Scientist: The target is AlpA, a phage transcriptional regulator from Desulfovibrio: MTTHEIMAIPPAIPLEGFVRTKQVLQMFPIGRTTLWRKIRAGKFPKPRKLGPKTSVWDVAELRALKDSIMREDGNEQF

The starting antibody Fv, numbered sequentially along each chain, is: VH: QVQLQESGPGLVAPSQSLSITCTVSGFSLTDWSVNWVRQPPGKGLEWLGMIWDDGKTAYNSALKSRLSISKDNSKSQVFLKMNSLHTDDTARYYCARKNLHYFDYWGQGTTVTVSS VL: DIVLTQSPASLSASVGETVTITCRASGNIGVYLAWYQQKQGKSPQLLVYYAKILADGVPSRFSGSGSGTQYSLKINSLQPDDFGSYYCQHMERGATFGGGTKLEIK

Structure prediction before any mutation:
């Protein structure tokens, strides 16, 4: 009983591996257009291609970016 | 086709000033930060300073009193000025584009020799 | 100010060997460490960022590891094209480089 109750609360974002755009926008609550503008300006990691129509992000890159924002990465605003 | 290209004086006398221009293409200086790095002959890399997309600057603390970085966004040019040159300032000077927390594109560098 | 200490300063190895280069930080820098390769007479090129993530186009025989104050770059099955100098780099607001490691063919 206690075990299945714990299993009923899934993590929103995996600790490791890859995520897609919807999950990225859950971690960084910005518009889709803003996300791509930041990528084109070197302020957000580029996605990787797993296939011609499948773009993903390494969660490790997203976590590193989130932590850097909290460490006050200088004069560049997110 | 992101490119950066340094242009400098080649030979400069001690106590004079150094001016180097970094001309960029394939990206806008209103979006991207540019850094200056030098490498003395046979030695390692030394960060000199940077200019952010908004025009703010930061400098290597050991060299800050002699350095000035500026840019002209409309000409796609970043400028490095260093005053009061010593022979120890002989090096290859690079500009590099900042992406997140690393440098993704580098110019080919320009050699500056400080000699009498 | 953070100081990065690379070792060894130079090393000789044969094609097909595996080598490891180390970088030690004077204080905790987390994952904010990058590795660059510089071939003789050329500009540096990014290999690894955030300590462990390979840059685009870098062969999988390169790998980065470490966090905190101790970092390593490992090169499996050395190829002729791998010889040159390697630098670690830390960047948050400003940047600093390690002293470099020269990798020569035996």
């Amino acid at each position: 009983m206690t075990t299945h109750e714990i299993m009923a609360i899934p993590p929103a974002i995996p600790l490791e591996g890859f995520v897609r755009t919807k999950q990225v926008l859950q971690m960084f609550p910005i518009g889709r257009t803003t996300l791509w503008r930041k990528i084109r300006a070197g302020k957000f990691p580029k996605p990787r291609k797993l296939g011609p129509k499948t773009s993903v992000w390494d969660v490790a890159e997203l976590r590193a970016l989130k932590d850097s924002i909290m460490r006050e990465d200088g004069n560049e605003q997110f | 086709q992101v490119q950066l290209q340094e242009s400098g004086p080649g030979l400069v006398a001690p106590s004079q000033s150094l001016s180097i221009t970094c001309t960029v293409s394939g990206f806008s200086l209103t979006d991207w930060s540019v850094n200056w790095v030098r490498q003395p002959p046979g030695k390692g890399l030394e960060w000199l300073g940077m200019i952010w997309d908004d025009g703010k600057t930061a400098y290597n603390s050991a060299l800050k009193s002699r350095l000035s970085i500026s840019k002209d966004n409309s000409k796609s040019q970043v400028f490095l000025k260093m005053n009061s040159l010593h022979t120890d300032d002989t090096a290859r000077y690079y500009c590099a584009r900042k992406n997140l927390h690393y440098f993704d594109y580098w110019g080919q560098g320009t050699t500056v020799t400080v000699s009498s | 100010d953070i100081v990065l200490t690379q070792s060894p300063a130079s090393l000789s190895a044969s094609v097909g060997e595996t080598v490891t280069i180390t970088c030690r930080a004077s204080g905790n820098i987390g994952v904010y460490l990058a590795w660059y390769q510089q071939k003789q007479g050329k500009s540096p090129q990014l290999l690894v960022y955030y300590a462990k993530i390979l840059a685009d186009g870098v062969p999988s025989r390169f790998s980065g590891s470490g966090s905190g104050t101790q970092y390593s770059l490992k090169i499996n099955s050395l190829q002729p094209d791998d010889f040159g100098s390697y630098y670690c780099q830390h960047m948050e607001r400003g940047a600093t480089f390690g002293g470099g490691t020269k990798l020569e063919i035996k």

All structures and binding effects here are computed, not measured.

Scientist: The first candidate changes D to E at position H:54 and L to S at position H:100, with H: and L: marking the antibody's heavy and light chains. What do the original residues touch?

Colleague: H:D54 has no lasting contact. H:L100, in CDR-H3, hydrogen-bonds backbone to backbone with target G42 and rests against K43, F44 and P45 (unprefixed residues are always the target's). The candidate ranks far worse, with no reliable placement. Serine probably leaves that largely nonpolar patch uncovered, though either mutation could contribute.

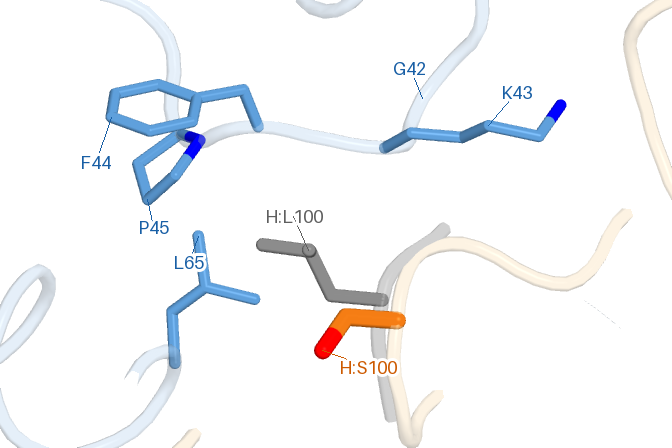
L to S at position H:100, overlaid on the earlier pose near G42 to P45, with the old side chain gray, the new orange and the target blue. In every panel, a dashed line is a polar contact in that particular model; only those that persist from model to model count as bonds in the text.

Scientist: What about W to Y at position H:32?

Colleague: This CDR-H1 tryptophan covers R40, A41 and G42 and hydrogen-bonds to the R40 backbone. Tyrosine ranks far worse, and the complex becomes uncertain. Its rigid ring may hold the hydroxyl in the wrong place to inherit that bond.

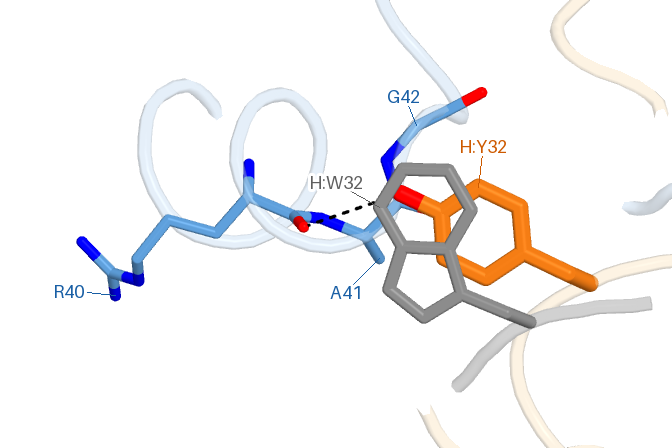
W to Y at position H:32, beside R40, A41 and G42.

Scientist: And N to G at position H:99 with Y to E at position L:32?

Colleague: H:N99 only grazes G42, while L:Y32, in CDR-L1, lies along helical A64, S68 and R71, hydrogen-bonding to the A64 and S68 backbones. The pair ranks far worse and yields no dependable structure. Glutamate lacks the ring's broad surface and glycine may loosen CDR-H3, so both are suspects.

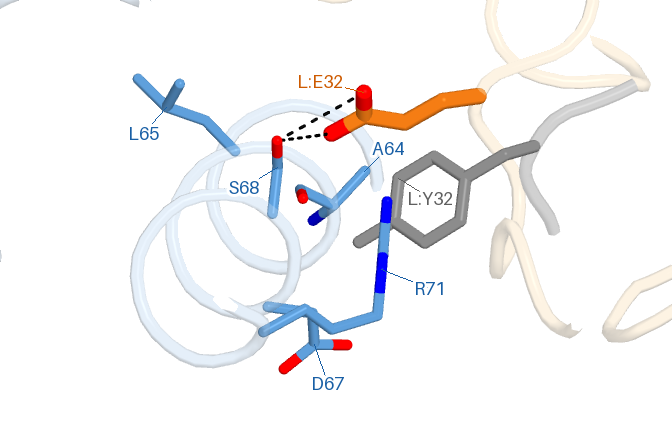
Y to E at position L:32, near A64, S68 and R71.

Scientist: Suppose we change W to R at position H:32 and E to A at position L:92.

Colleague: That replaces the tryptophan over R40 to G42 and a CDR-L3 glutamate salt-bridged to R71. It ranks better and becomes the working design. H:R32 preserves the R40 backbone bond and contact with A41 and G42, plausibly because its flexible arm can position a hydrogen-bond donor. H:D31 loses its hold on A41 and K43, and L:A92 merely brushes Q77. These contacts don't explain the gain, and neither mutation can be credited alone.

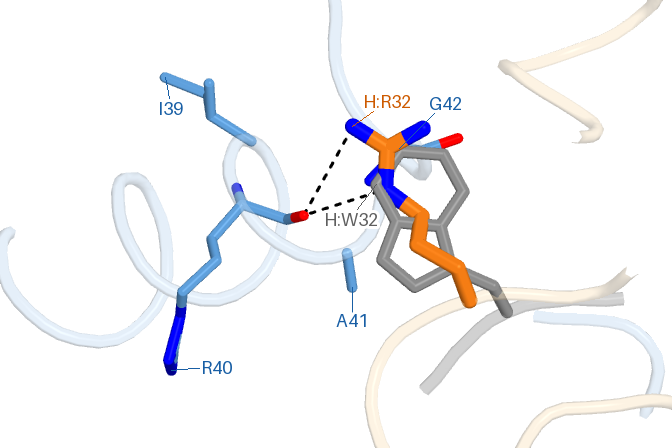
W to R at position H:32, beside I39 to G42.

Scientist: How about D to V at position H:31 and L to I at position H:100?

Colleague: H:D31 now just skims R40 and A41, and H:L100 sits against G42 to P45. This candidate ranks worse. Valine nestles against A41 and isoleucine keeps the leucine's contacts, so the cause is unclear. Losing a negative charge near R40 might matter, as might isoleucine's different branching.

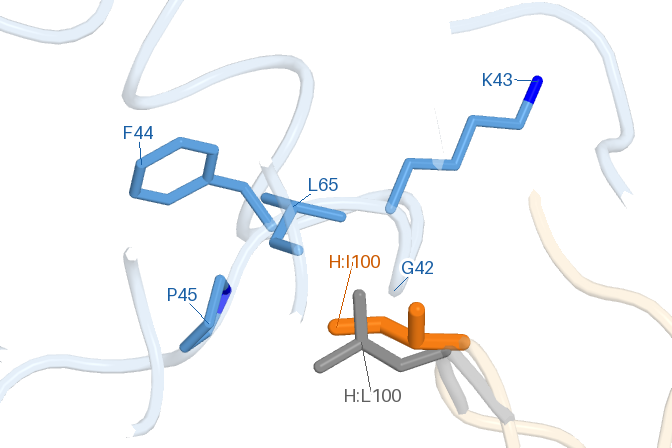
L to I at position H:100, near G42 to P45 and L65.

Scientist: What happens with L to G at position H:100 and H to P at position H:101?

Colleague: The leucine holds that same loop, and the histidine lightly touches S68. Together the mutations rank far worse, leaving no trustworthy binding arrangement. Glycine removes the packing side chain, while proline restricts the backbone and may reshape CDR-H3.

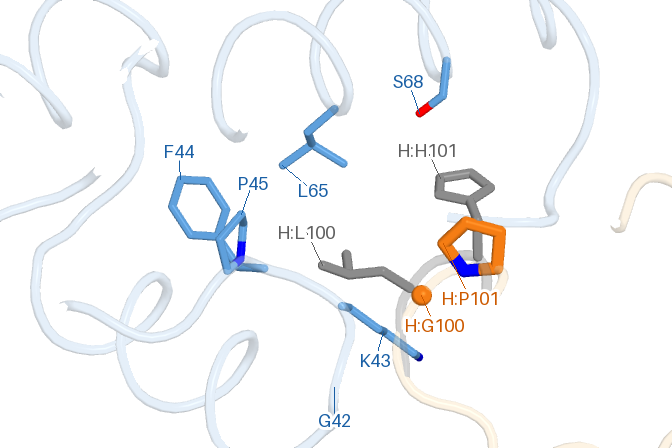
L to G at position H:100 and H to P at position H:101, overlaid on the earlier pose near G42 to P45 and S68.

Scientist: Now take N to G at position H:99 with L to I at position H:100.

Colleague: Both originals meet G42, the asparagine faintly and the leucine through its backbone bond. The result ranks far worse. The antibody shifts: H:I100 moves to L65, H:G99 grazes E76, and H:R32 lets go of R40 and A41. H:H101 gains a bond to S68 and L:R93 meets D73, apparently without compensating. Since isoleucine stayed put earlier, glycine's flexibility may encourage the slip.

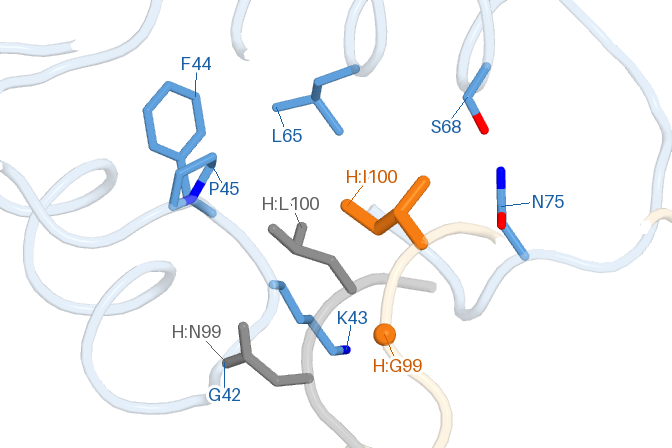
N to G at position H:99 and L to I at position H:100, near G42 to P45, L65 and N75.

Scientist: Does V to I at position L:31 change anything?

Colleague: The CDR-L1 valine is only just within reach of A64. Isoleucine ranks worse, although it makes fuller contact there. The contacts offer no clear reason, but extra bulk may crowd the helix.

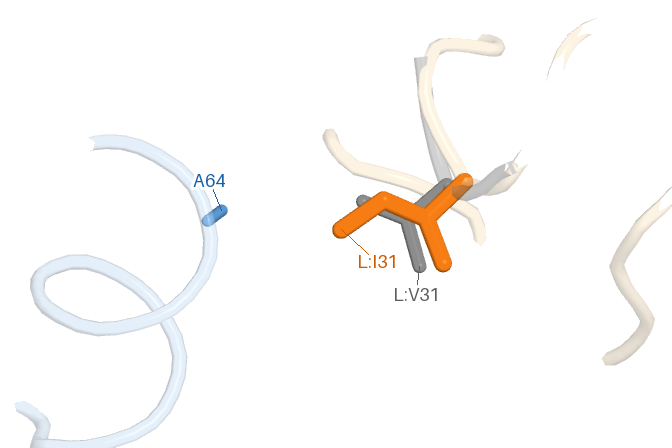
V to I at position L:31, next to A64.

Scientist: And Y to D at position L:49?

Colleague: This framework tyrosine hydrogen-bonds to R48 and E61 and leans against E61. With aspartate, the candidate ranks far worse. The position loses steady contact, even as H:W52 picks up E76 and H:N99 settles against G42. Aspartate is probably too short to bridge R48 and E61, and E61 would repel its charge.

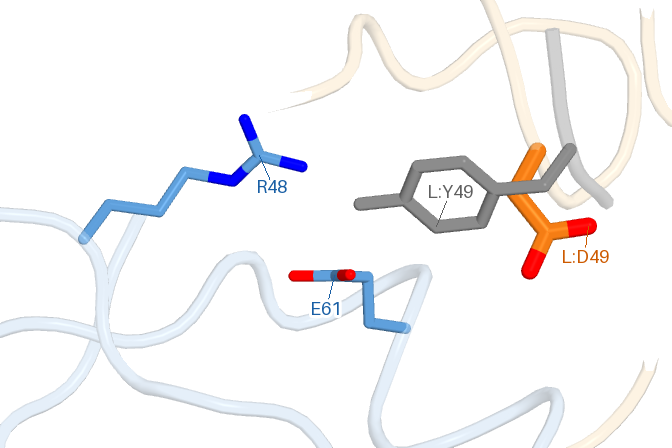
Y to D at position L:49, with R48 and E61.

Scientist: What of I to T at position L:53?

Colleague: In CDR-L2, this isoleucine sits against A60 and E61. Threonine ranks far worse. It hardly reaches R48 or E61, the antibody moves, and L:Y49 loses E61, despite new contacts from H:N99 to G42 and H:H101 to S68. Isoleucine's nonpolar bulk seems to brace this part of the interface.

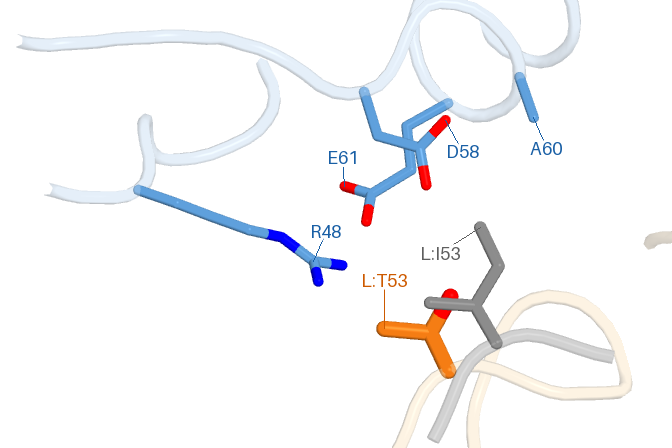
I to T at position L:53, near R48, A60 and E61.

Scientist: Consider D to K at position H:53 with N to I at position H:99.

Colleague: H:D53, in CDR-H2, forms a salt bridge with K43, and H:N99 skims G42. This combination ranks far worse, and no convincing complex emerges. Lysine could repel K43, or branched isoleucine could distort CDR-H3. The two effects can't be separated.

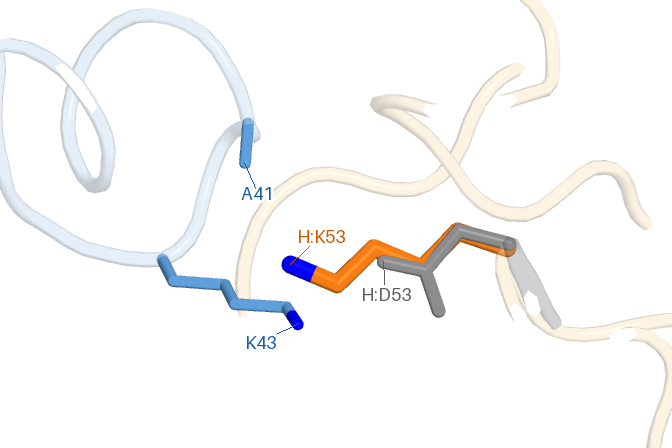
D to K at position H:53, overlaid on the earlier pose near A41 and K43.

Scientist: How do I to K at position L:53 and R to Y at position L:93 fare?

Colleague: The isoleucine covers A60 and E61, while the CDR-L3 arginine brushes N75. They rank far worse. L:K53 keeps E61 and gains a salt bridge with D58, but brings its charge close to R48 and gives up A60. L:Y93 finds no steady partner. Repulsion and lost packing may outweigh the bridge, though the tyrosine could also contribute.

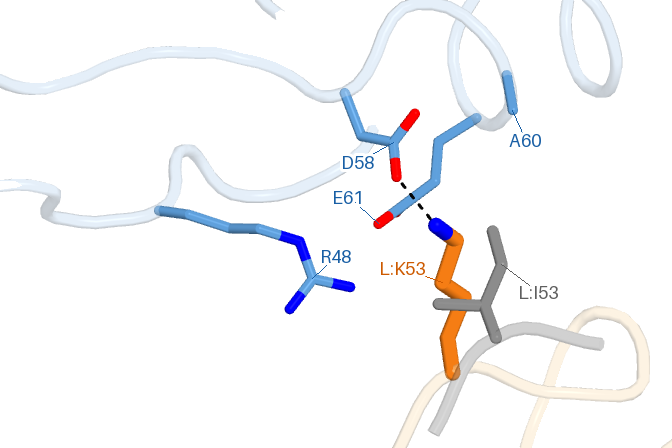
I to K at position L:53, among R48, D58, A60 and E61.

Scientist: What about Y to V at position L:50?

Colleague: This CDR-L2 ring lies against E61 and A64, and replacing it ranks far worse. Valine makes only glancing contact with A60 and A64, so it is probably too small to cover the helix face.

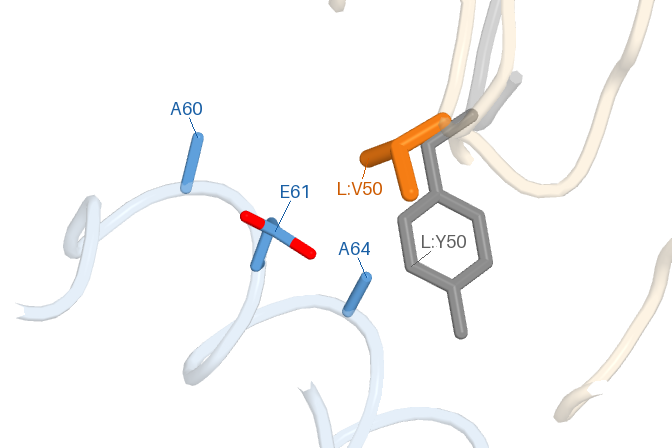
Y to V at position L:50, near A60, E61 and A64.

Scientist: And D to S at position H:53?

Colleague: That is again the aspartate paired with K43. Serine ranks better, so the working design takes it on. It has no steady target contact itself, but H:K98 and the H:L100 backbone now hydrogen-bond to N75, and H:H101 to S68. Releasing the salt bridge may let CDR-H3 settle more favorably, though that link is indirect.

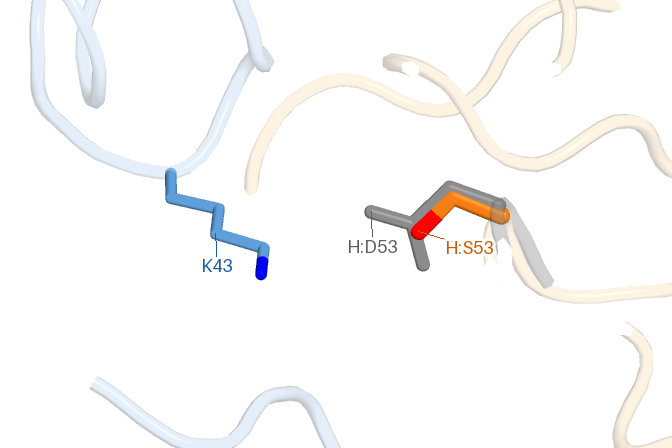
D to S at position H:53, beside K43.

Scientist: What comes of K to R at position H:56 with N to Q at position H:99?

Colleague: H:K56, in CDR-H2, has no regular partner, and H:N99 grazes G42. The candidate ranks better, and both mutations carry forward. H:Q99 rests against G42 and hydrogen-bonds to the F44 backbone, while H:D31 meets R40 and H:D104 forms a salt bridge with K46. H:R56 still has no steady contact. Glutamine's extra reach is the likelier explanation, but it isn't tested alone.

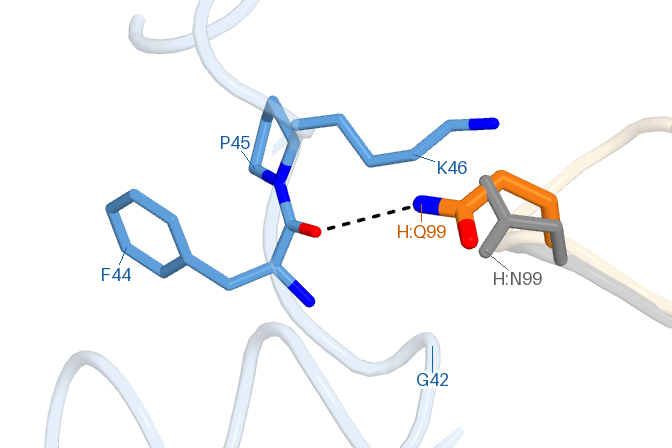
N to Q at position H:99, near G42, F44, P45 and K46.

Scientist: Which design is best overall?

Colleague: That last one, carrying H:R32, H:S53, H:R56, H:Q99 and L:A92. It ranks far better than the start, with a confidently predicted interface: VH: QVQLQESGPGLVAPSQSLSITCTVSGFSLTDRSVNWVRQPPGKGLEWLGMIWSDGRTAYNSALKSRLSISKDNSKSQVFLKMNSLHTDDTARYYCARKQLHYFDYWGQGTTVTVSS VL: DIVLTQSPASLSASVGETVTITCRASGNIGVYLAWYQQKQGKSPQLLVYYAKILADGVPSRFSGSGSGTQYSLKINSLQPDDFGSYYCQHMARGATFGGGTKLEIK

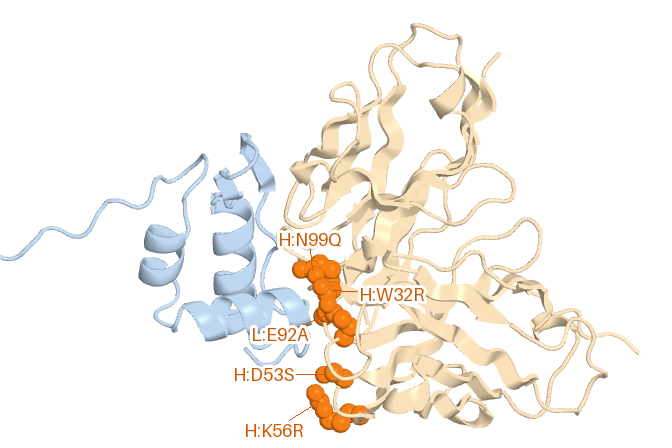
The final complex, with the target pale blue, the antibody pale orange and the changed side chains as orange spheres.

Scientist: So what does this target want from a binder?

Colleague: Along R40 to P45, the predictions favor hydrogen bonds to the target's backbone combined with close packing: flexible arginine at H:32, a long amide at H:99 and leucine at H:100, although the evidence for each comes from paired mutations. The helix from A60 to R71 favors broad tyrosines at L:32, L:49 and L:50, with nonpolar isoleucine at L:53. Around these, H:K98 and H:H101 hydrogen-bond to the D73 to E76 loop, while H:D31, H:D104 and L:D56 pair with R40, K46 and R48.

The predictions discourage shrinking the light-chain anchors, enlarging L:31, substituting tyrosine at H:32, putting glycine or proline at H:99 to H:101, and placing lysine beside K43 or R48. Not every salt bridge needs keeping, since the best design gives up the original ones to K43 and R71.